User: The target is the head-closure protein from unclassified Caudoviricetes.

Target sequence: MATQKTINITEDWQSLNALSGAAIGAQIDAQVIAGRDVRVTTSDSTPLADNHGFKFHAGKFFRSESGAKECWVRASIDGDLGKLEVSF

Starting nanobody: QVQLVESGGGLVQAGGSLRLSCAASGSTFTILSTGWYRQAPGKQRELVAAITSDGRIEYGDFVKGRFTISRGNAKNTVYLQMNSLSVEDTAVYYCAAVVRLASGRPYSYWGQGTQVTVSS

Advisor: All structures and binding effects here are computed predictions, not measurements.

User: What does R56K/I57T/V98N/Y107D do to the nanobody?

Advisor: Predicted binding is far weaker than for the start. Binder V98 originally rests against target N17, A18 and I24, and polar asparagine may suit that largely nonpolar patch poorly. The mutant has no reliable pose, so its contacts are unknown.

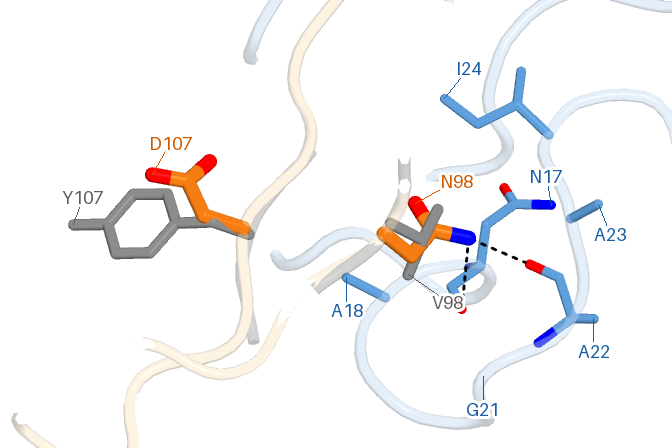
V98N and Y107D near target N17, A18 and I24, with old side chains gray, new ones orange and target residues blue. These views use one predicted model apiece and draw its polar contacts as dashes; the discussion ignores those that don't recur across predictions.

User: What about L32V/R56H/P106N?

Advisor: It is predicted to bind much more weakly. In the start, binder L32 touches target G21, binder R56 hydrogen-bonds to the backbone of target M1 and F88, and binder P106 lies against target A18 and L19. With all three changed and no dependable model, the cause stays open.

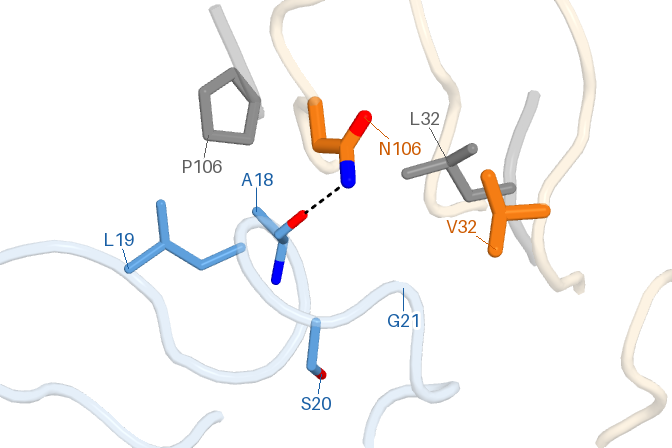
P106N and L32V beside target A18, L19 and G21.

User: And A50S/R56M/S108T?

Advisor: This mutant comes out far behind in the prediction, with no settled placement. Methionine cannot reproduce arginine's side-chain hydrogen bonds, and threonine's extra methyl might disturb the bond between binder S108 and target E70.

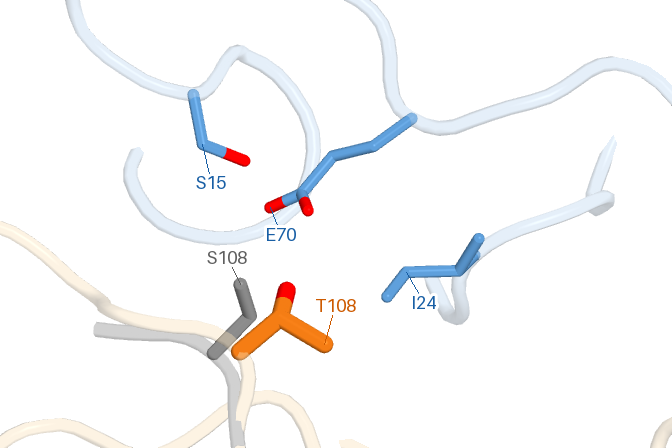
S108T overlaid on the earlier pose, near target I24 and E70.

User: How does L32N/R56K fare?

Advisor: Predicted binding is stronger, making this the running best. Binder N32 still touches target G21, while binder K56 stays against target F88 without arginine's hydrogen bonds. New bonds elsewhere may compensate: binder D54 reaches target T3, and binder R100 the backbone of target L19. Neither mutation can be credited alone.

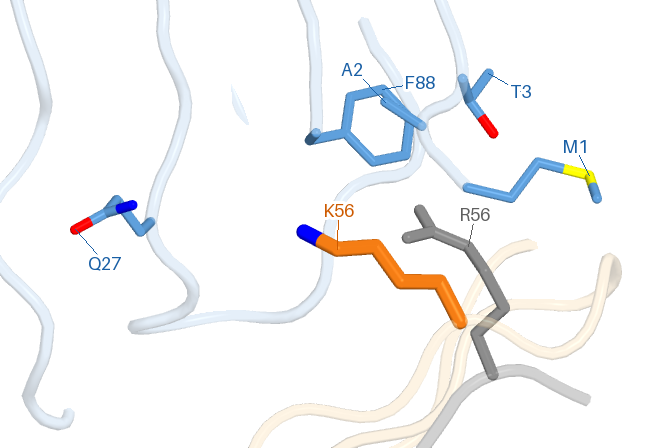
R56K beside target M1, T3 and F88.

User: What happens on adding S33M/T52D/E58R/V98I?

Advisor: The modelled interaction gets far weaker, and the pose is uncertain. Binder S33, in CDR1, normally hydrogen-bonds to the backbone of target G21 and A23. Methionine lacks the hydroxyl and may be too long there, though the other mutations could also matter.

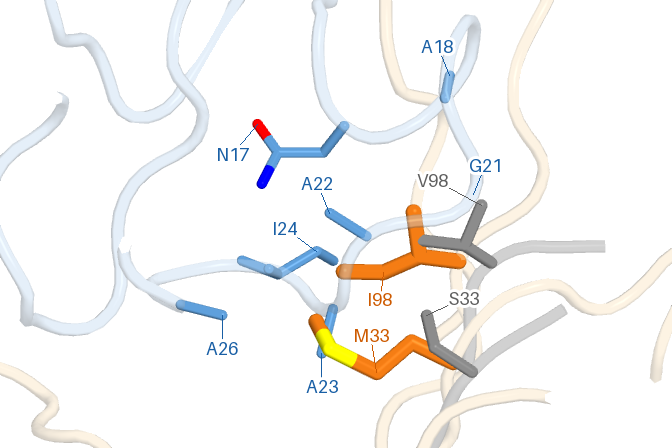
V98I and S33M superimposed on the earlier pose, around target A18, G21 and A23.

User: And A50V/K56Y/V98L?

Advisor: These are predicted to impair binding severely. All add bulk: binder A50 grazes target A23, binder K56 meets target F88, and binder V98 meets target N17, A18 and G21. Crowding is plausible, but no trustworthy structure confirms it.

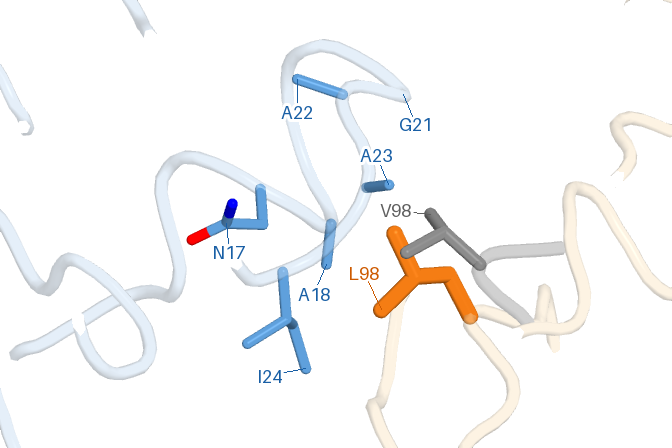
V98L next to target N17, A18 and G21.

User: What about T30S/N32L/K56R/P106V?

Advisor: Predicted binding is far weaker. Two mutations restore starting residues, binder T30 has no lasting contact, and P106V alters the side chain against target A18 and L19. The old contacts do not explain so large a drop, and the new ones are unresolved.

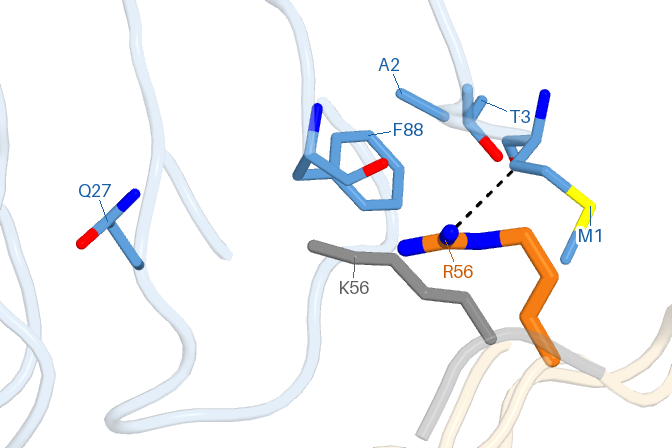
K56R near target M1, T3 and F88.

User: How does S33F/K56I/E58N/R100W compare?

Advisor: It falls far behind in the prediction and cannot be placed reliably. Binder S33 and R100 both hydrogen-bond to the target backbone in the running best, and bulky aromatic rings probably cannot preserve that arrangement.

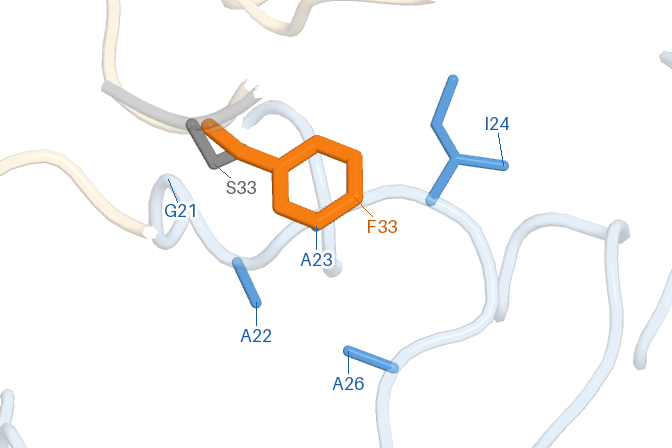
S33F laid over the earlier pose, beside target G21 and A23.

User: What does N32I/D54Q do?

Advisor: The mutant is predicted to bind more weakly. Binder I32 still touches target G21, but binder Q54 loses the hold on target T3. Binder S33 and R100 also lose their hydrogen bonds to the target backbone, suggesting a disturbance beyond the mutated sites.

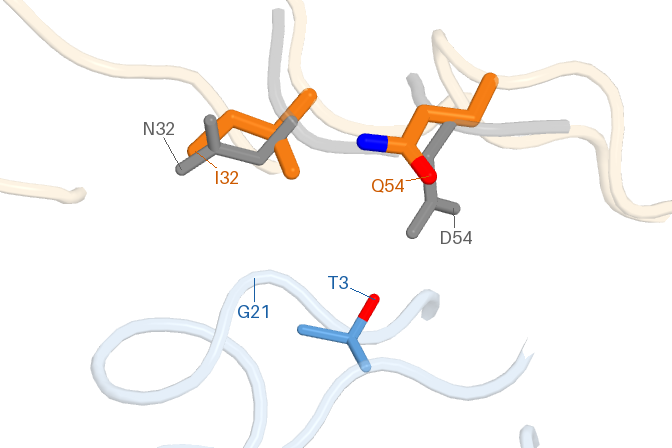
N32I and D54Q with target G21 and T3.

User: And E58S/P106Y/S108H?

Advisor: The modelled interaction gets much weaker, leaving no clear pose. Beforehand, binder E58 touches target A26, binder P106 target A18 and L19, and binder S108 target I24. Two aromatic side chains may overfill the space beside CDR3.

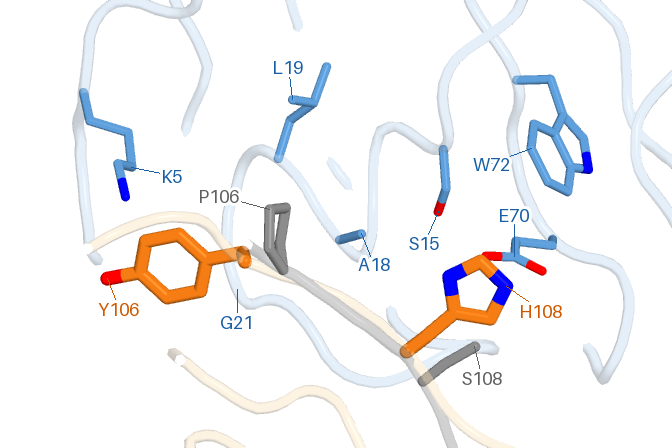
S108H and P106Y near target A18, L19 and E70.

User: What about N32L/V98P/P106V?

Advisor: It is predicted to impair binding greatly. Proline removes a backbone NH and could distort the base of CDR3, where binder V98 meets target N17, A18 and G21. Without a credible pose, that remains an inference.

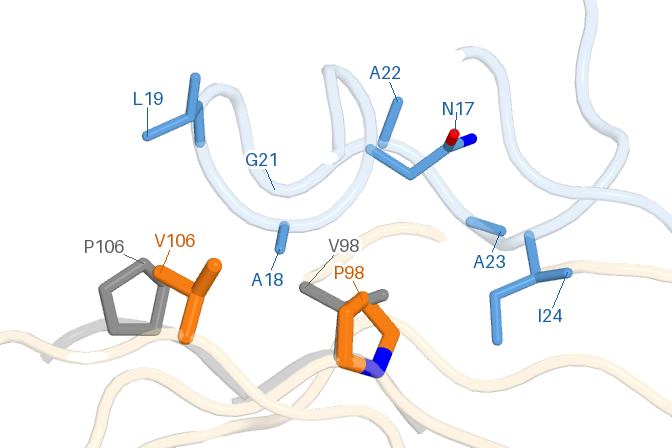
V98P and P106V mapped onto the earlier pose, by target N17, A18 and L19.

User: How about E58D/L101R/P106V?

Advisor: Predicted binding is much weaker, with the placement unresolved. Aspartate shortens the side chain touching target A26, arginine adds charge at a position without stable contact, and valine replaces proline against target A18 and L19. These contacts single out no cause.

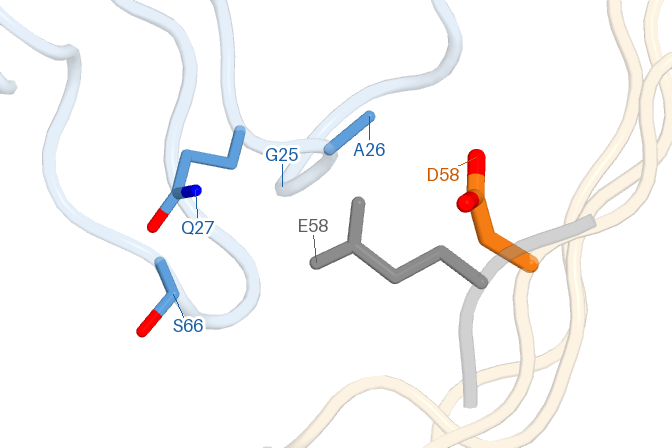
E58D beside target A26 and S66.

User: And N32L/I57T/E58S/P106V?

Advisor: This comes out ahead in the prediction and becomes the running best. Binder L32 touches target G21, binder T57 makes no lasting contact, binder S58 only brushes target A26, and binder V106 keeps target A18 but not L19. Binder V98 and R100 also lose contacts, so the contacts do not explain the gain. N32L, E58S and P106V all appear in earlier losing mutants, so context seems to matter.

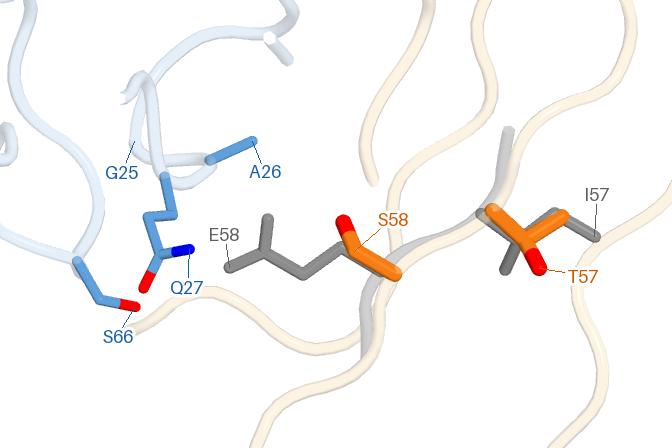
E58S and I57T near target A26, Q27 and S66.

User: What happens with T52V/D54G/V106S?

Advisor: The mutant is predicted to bind more tightly and takes over as the running best. Binder V52 meets target F88 as threonine does, but a methyl in place of the hydroxyl may suit the ring better. Binder S106 retains target A18, and binder S33 gains a hydrogen bond to the backbone of target A22. The combination advances even though binder G54 loses target T3 and binder K56 loses target M1 and A2.

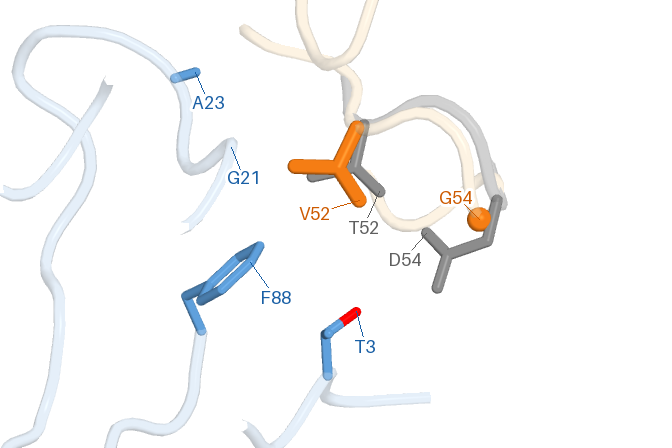
T52V and D54G with target T3 and F88.

User: What about S33W/V52Q/K56F/S106V?

Advisor: The modelled interaction gets far weaker, with no convincing pose. Tryptophan probably cannot fit where binder S33 bonds to the backbone of target G21, A22 and A23. Both side chains against target F88 change too, so the blame may be shared.

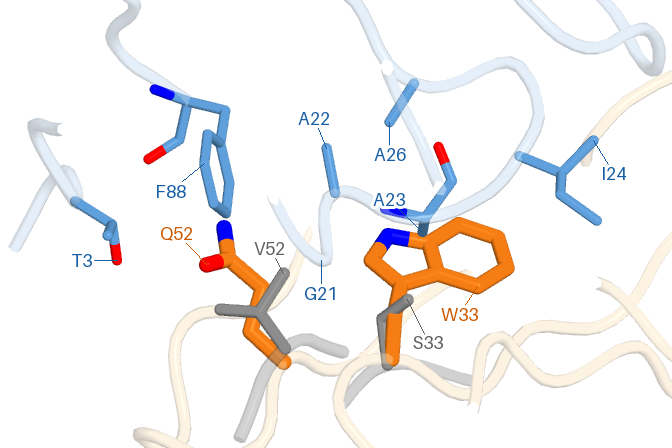
S33W and V52Q overlaid on the earlier pose, around target G21, A23 and F88.

User: And V52I/V98L?

Advisor: Predicted binding is far weaker. Binder V52 touches target F88 and binder V98 target N17, and each grows by only one carbon. At least one site may have little room to spare, although the new contacts cannot be determined.

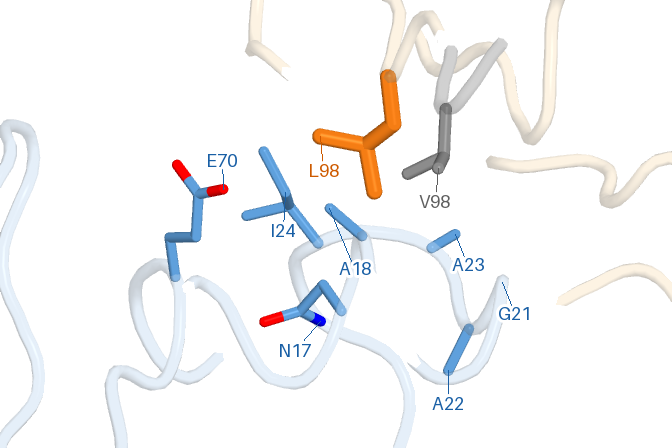
V98L among target N17, A18 and I24.

User: How does L32H/K56L/S108N do?

Advisor: It comes out far behind in the prediction. The replaced residues touch target G21, F88 and I24 respectively, and binder S108 also hydrogen-bonds to target E70. Asparagine may miss serine's geometry, but the pose is too uncertain to tell.

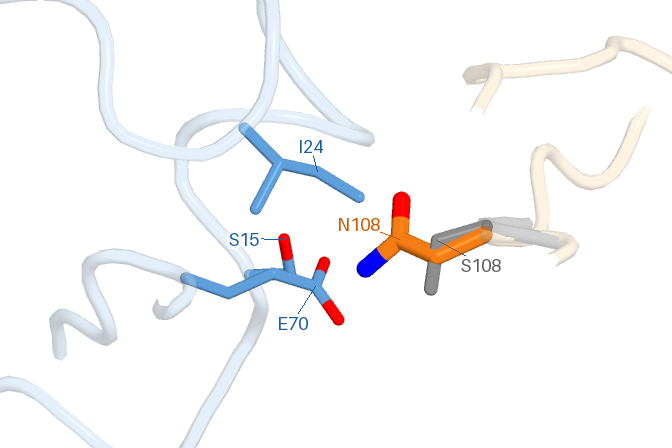
S108N superimposed on the earlier pose, near target I24 and E70.

User: Which design is best overall?

Advisor: The one carrying T52V/D54G/R56K/I57T/E58S/P106S, whose predicted binding is far stronger than the start's, with a confidently modelled interface.

Its sequence: QVQLVESGGGLVQAGGSLRLSCAASGSTFTILSTGWYRQAPGKQRELVAAIVSGGKTSYGDFVKGRFTISRGNAKNTVYLQMNSLSVEDTAVYYCAAVVRLASGRSYSYWGQGTQVTVSS

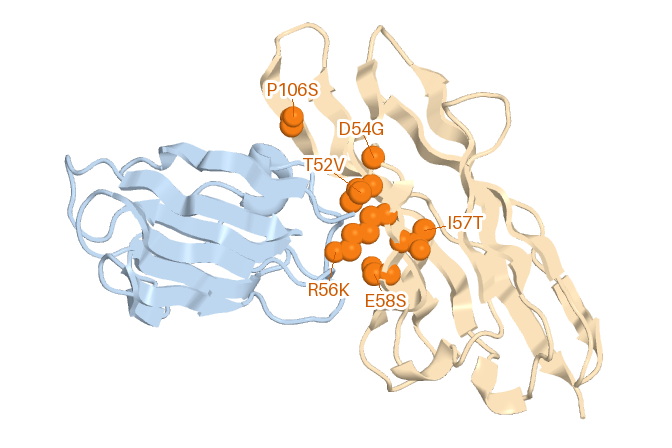
The whole complex, with the target pale blue, the binder pale orange and side chains that differ from the start as orange spheres.

User: What does this target want from a binder?

Advisor: The predictions favor a close fit around target N17 to I24. Small, polar binder S33 bonds to the backbone there, while binder L32, V98 and S106 touch target G21, N17 and A18. The binder's framework aromatics Y37 and W110 cover target I24, and its R45 and L47 meet target A68 and G67. Binder S108 supplies a hydroxyl for target E70, and compact V52 and flexible K56 on the binder lie against target F88.

Binder positions 32, 58 and 106 accept several side chains, depending on context. The predictions disfavor bulk at binder position 33 and replacement of binder V98 or S108, even by similar residues, though every such change comes with other mutations and none is isolated.